Side-chain replacements in a nanobody designed against an Evtepia gabavorous sporulation protein

The target is a sporulation protein from Evtepia gabavorous, possibly a single domain of it: MKLILQSTLRSLGITEKYAGFSLAVTAISLCFERPSRLRSVTKEVYWETAELHGCNRSDVERNIRTVIHHAWKVNRPGLQALSEYPLLAPPSVSDFLQIMVSHLKKAMLPIQGTNAG

The starting nanobody, numbered sequentially along its chain: QVQLQESGGGLVQPGGSLRLSCAASGFTLINSPNRWYRQAPGEEREFVAFILGIFEVTNYADSVKGRFTISRDNGKNTLYLQMNSLKPEDTAVYFCVASLSPGRKSWGQGTQVTVSS

Backbone model:
Amino acid sequence: MKLILQSTLRSLGITEKYAGFSLAVTAISLCFERPSRLRSVTKEVYWETAELHGCNRSDVERNIRTVIHHAWKVNRPGLQALSEYPLLAPPSVSDFLQIMVSHLKKAMLPIQGTNAG
Amino acid sequence: QVQLQESGGGLVQPGGSLRLSCAASGFTLINSPNRWYRQAPGEEREFVAFILGIFEVTNYADSVKGRFTISRDNGKNTLYLQMNSLKPEDTAVYFCVASLSPGRKSWGQGTQVTVSS
């Protein structure tokens, strides 16, 4: 399902009108393909995202943080539903990336014992 | 052994179309960001487009948006660039690039695209 990532973000209120939308989509996809990037997010995620989009390194984290705070404001229950643990405050960018990757990997796993037919 | 081989370049009139191909061997394209770059004579290499991961996240340089489409055929392990409405300023050597690991990229040898009356 190629659009599940964008659809999930839109369900949180994070839409194409935010500069952080495309940056978040890229950052989440990088982490989905190789979760070990989360151990060094500045170099492995923010700088790579900036290179791919041709923007300043400092803008990536800031713009993604902005859309996370927006999602917290307009759909806190939706954000909480994605998390495996209680969210007491808007998650950091790094935590949000982990939440999204974990959710997407679960959502894309086939159900065990599913009858193909 | 990691290799990228571009093909599909040539001479085309303004307004015409070309489709570039980049066959990859020694690694799987879906596992990394894949990019097209171009270089005109006397100029530095310029980003054109990228495609990323199983979600097929894409982005384009402003100068090519709406005219170029990046895609990937996972079964053939091949990256494509469909170039429509070509202009003289699109004249360049086009390179495909794959990120193998942080800071490590593989580059093709390039294919010449010439847009001239």

All structures and binding outcomes described here are computed, not measured.

Round 1 changes binder isoleucine 30 to valine in CDR1 and serine 99 to valine in CDR3. The original residues only graze target Glu33 and Glu48, respectively. With these replacements, binding is predicted to weaken, and the starting design remains the current lead. Both valines keep the same marginal contacts, which leaves the decline unexplained.

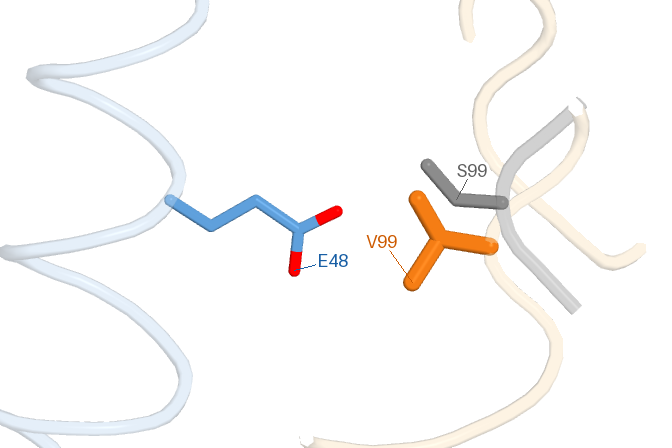
Serine 99 to valine near target Glu48, with the old side chain gray, the new one orange and target residues blue. Here and below, any dashes link polar atoms that lie close in one sampled model; some don't hold up in repeat predictions, and the text doesn't count them.

Round 2 changes phenylalanine 50 to asparagine, leucine 52 to threonine and phenylalanine 55 to alanine, all in CDR2. Binder Phe50 lies against target Leu52 and His53, binder Leu52 against target Thr26, Ser29 and Leu30, and binder Phe55 against target Ile4, Leu5, Ser29, Phe32, Leu104 and Met108. The modelled grip loosens sharply, and no reliable binding arrangement emerges. Shrinking three hydrophobic side chains probably removes too much buried surface.

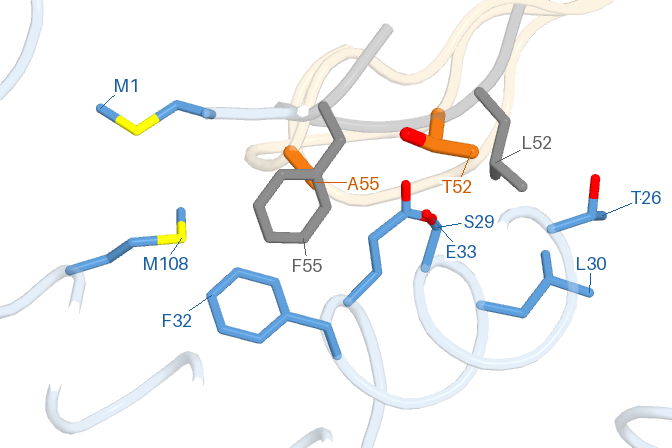
Phenylalanine 55 to alanine and leucine 52 to threonine, with target Thr26, Ser29, Leu30, Phe32 and Met108.

Round 3 changes phenylalanine 50 to leucine and glycine 53 to aspartate. Binder Phe50 rests on target Leu52 and His53, while Gly53 skims target Ser29 and Glu33. The predicted effect is strongly unfavorable, and the binder cannot be placed with confidence. Aspartate may crowd the site or repel target Glu33, and leucine lacks the ring's broad face.

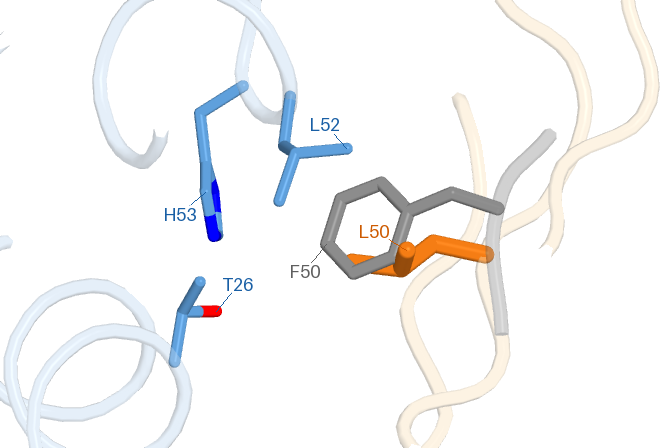
Phenylalanine 50 to leucine, with target Thr26, Leu52 and His53.

Round 4 changes proline 33 to isoleucine in CDR1 and serine 101 to asparagine in CDR3. Binder Pro33 contacts target Leu30 and Leu52, whereas Ser101 has no consistent partner. Binding should strengthen, and this variant becomes the current lead. Ile33 keeps both leucines and reaches target Glu48, while Asn101 brushes target Arg34. Fuller coverage of the leucine patch is a plausible cause, although the two replacements are not separated.

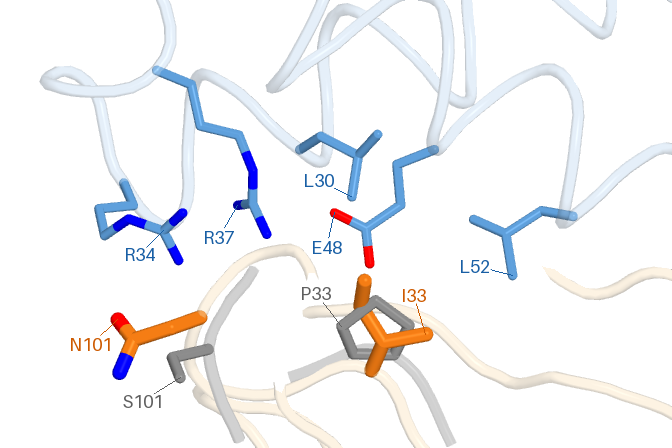
Proline 33 to isoleucine and serine 101 to asparagine, with target Leu30, Arg34, Glu48 and Leu52.

Round 5 changes phenylalanine 50 to leucine, phenylalanine 55 to lysine and lysine 105 to aspartate. In the current lead, Phe50 touches target Leu52, Phe55 occupies the hydrophobic patch around target Leu5, and Lys105 in CDR3 forms a salt bridge with target Glu51. The predicted hold is far looser, with no dependable pose. Likely liabilities include a charge among nonpolar residues and an acid facing another acid.

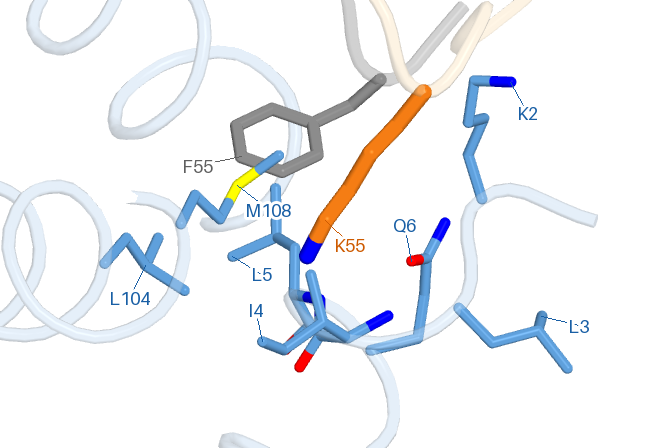
Phenylalanine 55 to lysine, overlaid on the earlier design's pose, with target Ile4, Leu5, Leu104 and Met108.

Round 6 changes isoleucine 30 to serine and asparagine 31 to serine. Both CDR1 residues make only glancing contact with target Glu33. The computed effect is roughly neutral, and the current lead is retained. The serines touch Glu33 just as lightly, suggesting that these positions contribute little directly.

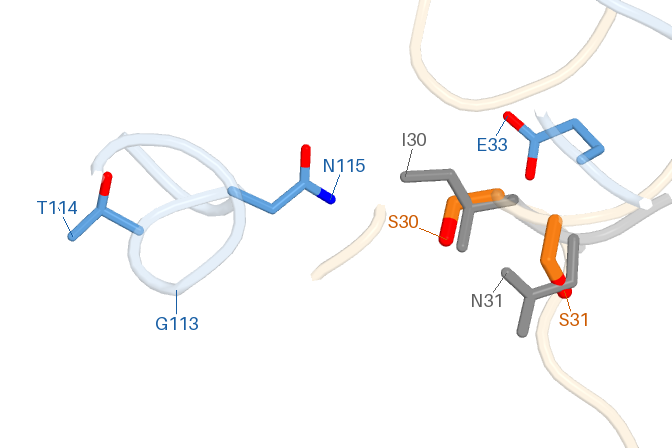
Isoleucine 30 to serine and asparagine 31 to serine, near target Glu33.

Round 7 changes isoleucine 54 to leucine and valine 57 to histidine in CDR2. Binder Ile54 sits against target Phe32 and makes a backbone hydrogen bond to target Glu33, while Val57 meets target Val25. Binding is expected to weaken greatly. Leu54 keeps its predecessor's contacts and adds target Met1, and His57 keeps Val25 and hydrogen-bonds to target Thr26. These contacts do not explain the loss, though both replacements remove beta-branched side chains that may steady the loop.

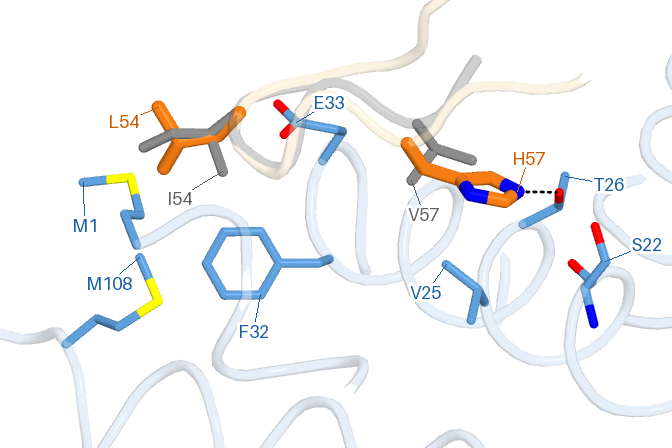
Isoleucine 54 to leucine and valine 57 to histidine, with target Met1, Val25, Thr26, Phe32 and Glu33.

Round 8 changes phenylalanine 55 to valine and asparagine 101 to tryptophan. Binder Phe55 spans the patch that includes target Leu5, Phe32 and Leu104, and Asn101 lightly touches target Arg34. The modelled grip is much reduced, and the binder's position becomes uncertain. Valine is probably too short to replace the ring, although the bulky tryptophan could also interfere.

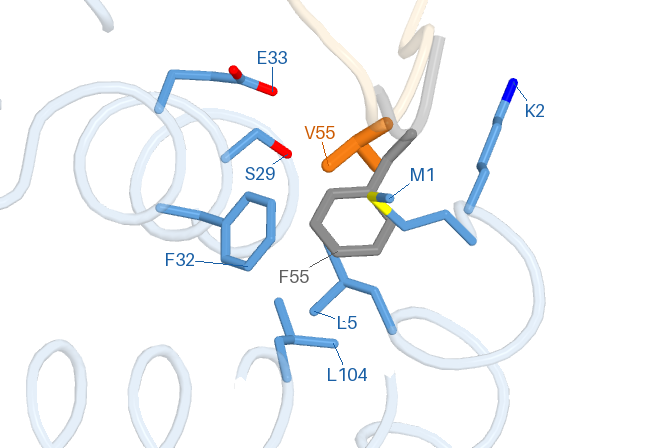
Phenylalanine 55 to valine, with target Leu5, Ser29, Phe32 and Leu104.

Round 9 changes isoleucine 30 to leucine and glycine 53 to alanine. Both original residues graze target Glu33, and Gly53 also approaches target Ser29. The prediction is strongly unfavorable and yields no trustworthy pose. Since position 30 tolerates serine, Gly53 is the likelier source of trouble. The loop may need its small size or backbone freedom, which would also fit round 3.

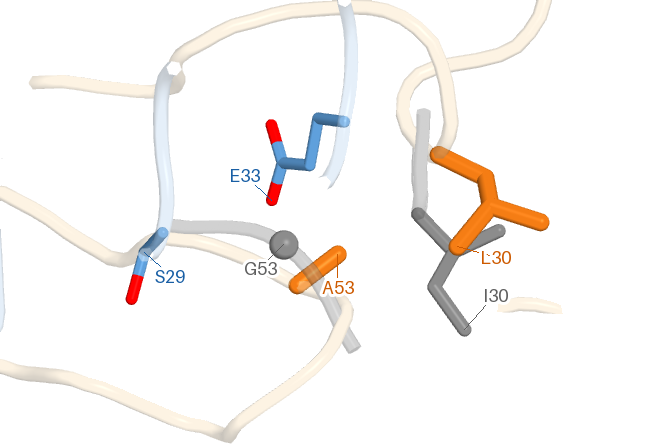
Glycine 53 to alanine and isoleucine 30 to leucine, with target Ser29 and Glu33.

Round 10 changes isoleucine 54 to valine and leucine 100 to tryptophan. Binder Ile54 engages target Phe32 and Glu33, and Leu100 in CDR3 makes a backbone hydrogen bond to target Arg34. Binding should strengthen, making this variant the current lead. Val54 preserves both contacts and stays beta-branched, while Trp100 only brushes target Arg34 and Arg37. Binder Arg35 loses its salt bridge to target Glu48, and Phe55 leaves target Ser29, so the contacts do not account for the gain.

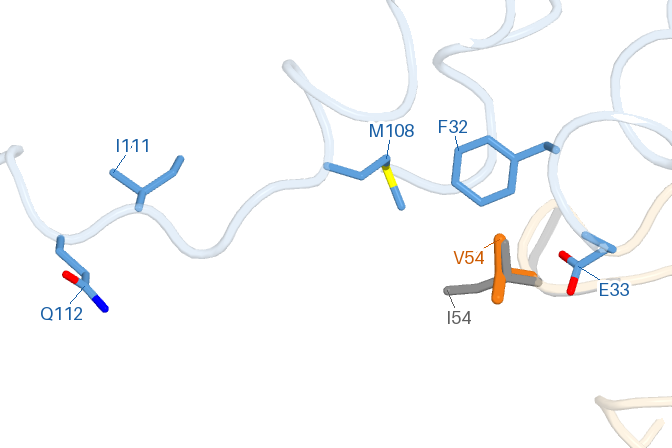
Isoleucine 54 to valine, with target Phe32, Glu33 and Met108.

Round 11 changes phenylalanine 50 to tryptophan, proline 102 to valine and glycine 103 to aspartate. Binder Phe50 covers target Leu52 and His53, while in CDR3 Pro102 scarcely reaches target Glu48 and Gly103 has no stable contact. The predicted grip tightens, and all three replacements enter the current lead. Trp50 adds target Thr26 and a hydrogen bond to the backbone of target Leu52. Val102 lies against target Lys43, Trp47 and Glu48, with a backbone hydrogen bond to Glu48, and Asp103 pairs with Lys43. Binder Arg35 regains its bridge to Glu48, although Asn59 no longer rests on target His53. A larger ring, a backbone amide that proline lacks and a complementary charge may each help.

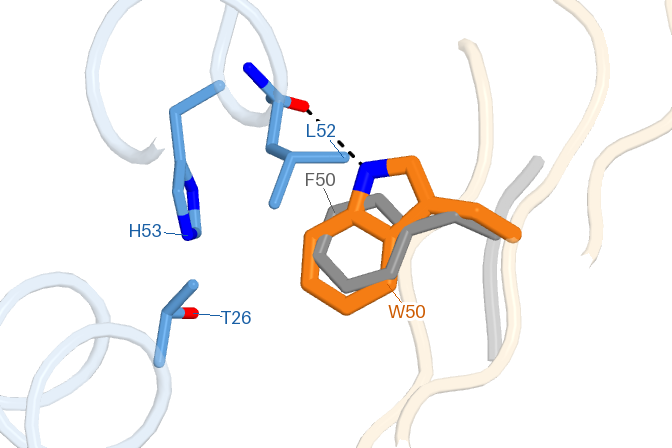
Phenylalanine 50 to tryptophan, with target Thr26, Leu52 and His53.

Round 12 changes leucine 52 to phenylalanine and phenylalanine 55 to valine. Binder Leu52 contacts target Thr26, Ser29 and Leu30, and Phe55 contacts target Ile4, Leu5, Phe32, Leu104 and Met108. The computed effect is strongly unfavorable. Phe52 retains the leucine's partners, but Val55 reaches only target Met1. Binder Val54 also loses target Phe32, and Trp100 loses a backbone hydrogen bond to target Arg37. The vacated hydrophobic patch is the most likely cause.

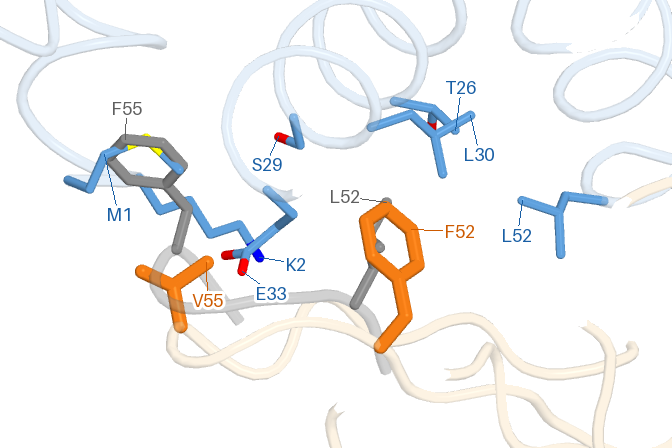
Phenylalanine 55 to valine and leucine 52 to phenylalanine, with target Met1, Thr26, Ser29 and Leu30.

Round 13 changes isoleucine 33 to tyrosine and valine 57 to serine. Binder Ile33 rests on target Leu30, Glu48 and Leu52, and Val57 on target Val25. Binding is predicted to weaken sharply. Tyr33 keeps its partners and hydrogen-bonds to Glu48, but binder Arg35 loses its bridge to that glutamate, and Ser57 hardly reaches Val25. The new hydrogen bond apparently cannot offset the lost ion pair and nonpolar contact.

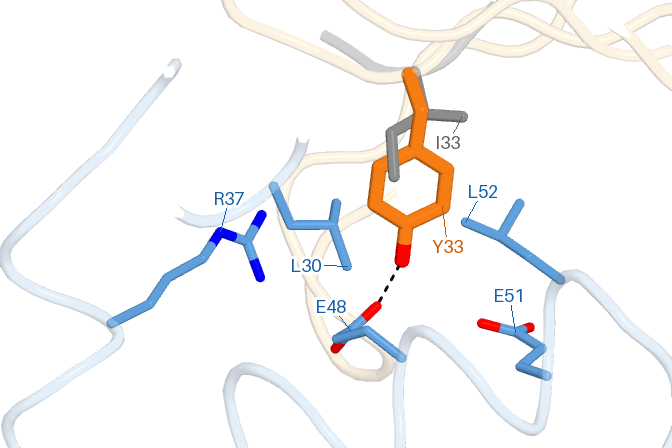
Isoleucine 33 to tyrosine, with target Leu30, Glu48 and Leu52.

Round 14 changes leucine 52 to asparagine and valine 102 to threonine. Binder Leu52 lies along target Thr26, Ser29 and Leu30, and Val102 against target Lys43, Trp47 and Glu48. The modelled hold loosens greatly. Packing gives way to hydrogen bonds, from Asn52 to target Ser29 and from Thr102 to target Lys43, Glu44 and Glu48. Binder Asn59 gains a bond to the backbone of target Leu52, while Trp50 loses target His53. Polar groups pay to shed water, so these bonds are probably a poor exchange for hydrophobic burial.

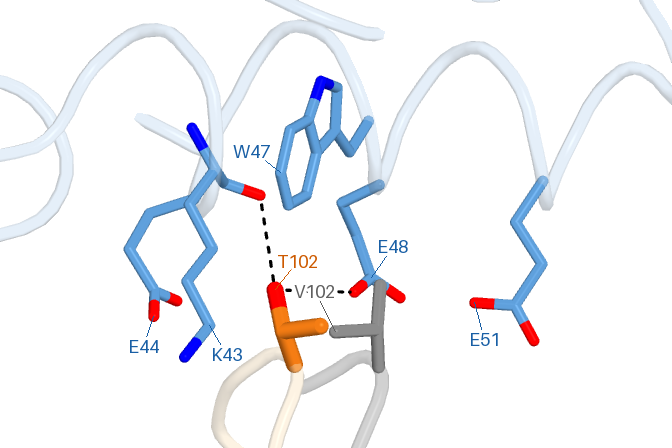
Valine 102 to threonine, with target Lys43, Glu44, Trp47 and Glu48.

Round 15 changes leucine 52 to proline and serine 99 to asparagine. Binder Leu52 covers target Thr26, Ser29 and Leu30, whereas Ser99 just meets target Glu48. The expected effect is strongly unfavorable, and no credible complex is obtained. Proline probably removes packing and distorts the strand entering the CDR2 loop, though Asn99 may contribute.

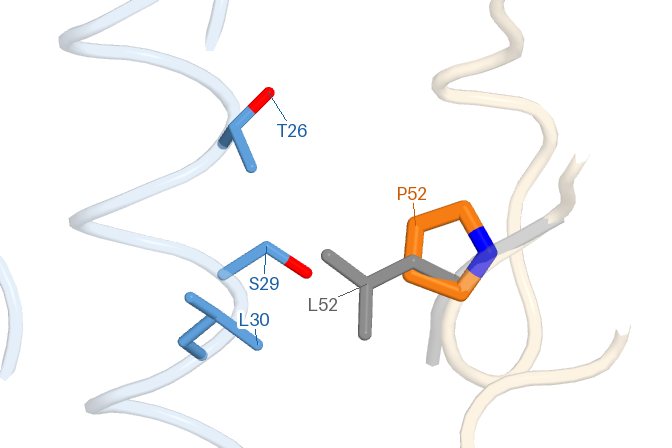
Leucine 52 to proline, overlaid on the earlier design's pose, with target Thr26, Ser29 and Leu30.

Round 16 changes isoleucine 33 to leucine and valine 57 to phenylalanine. Binder Ile33 touches target Leu30, Glu48 and Leu52, and Val57 touches target Val25. Binding should weaken greatly. Leu33 keeps only target Leu52, while Phe57 extends to target Lys2, Leu5 and Gln6. Binder Val54 gains packing on target Glu33, and Phe55 exchanges target Ile4 and Leu104 for Met1 and Ser29. The added ring may displace Phe55, compounding the thinner contact at position 33.

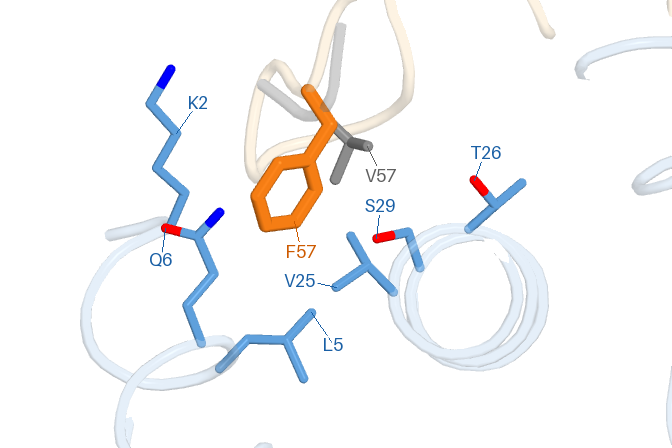
Valine 57 to phenylalanine, with target Lys2, Leu5, Gln6 and Val25.

The best design overall is the round 11 variant, which carries the replacements from rounds 4, 10 and 11. It has a confidently modelled interface and is predicted to bind far better than the start: QVQLQESGGGLVQPGGSLRLSCAASGFTLINSINRWYRQAPGEEREFVAWILGVFEVTNYADSVKGRFTISRDNGKNTLYLQMNSLKPEDTAVYFCVASWNVDRKSWGQGTQVTVSS

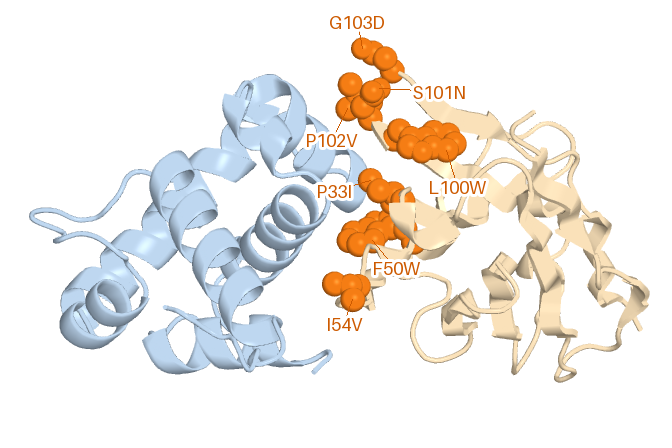
The final complex, with the target pale blue, the binder pale orange and side chains that differ from the start as orange spheres.

The predictions favor a hydrophobic interface centered on CDR2, although no round isolates a single replacement. Binder Phe55 supplies an aromatic ring for target Ile4, Leu5, Phe32, Leu104 and Met108. Binder Trp50 offers a broad ring to target Thr26, Leu52 and His53, and binder Leu52 gives an aliphatic surface to target Thr26, Ser29 and Leu30. Beta-branched nonpolar residues suit binder positions 33, 54, 57 and 102, facing target Leu30, Phe32, Val25 and Trp47, respectively.

Complementary charges complete the modelled interface, pairing binder Arg35 with target Glu48 and Glu51, binder Lys105 with target Glu51, binder Glu56 with target Lys2, and binder Asp103 with target Lys43. The predictions argue against shrinking or charging Phe55, adding a side chain at Gly53, making Val57 larger or polar, and trading hydrophobic packing for hydrogen bonds.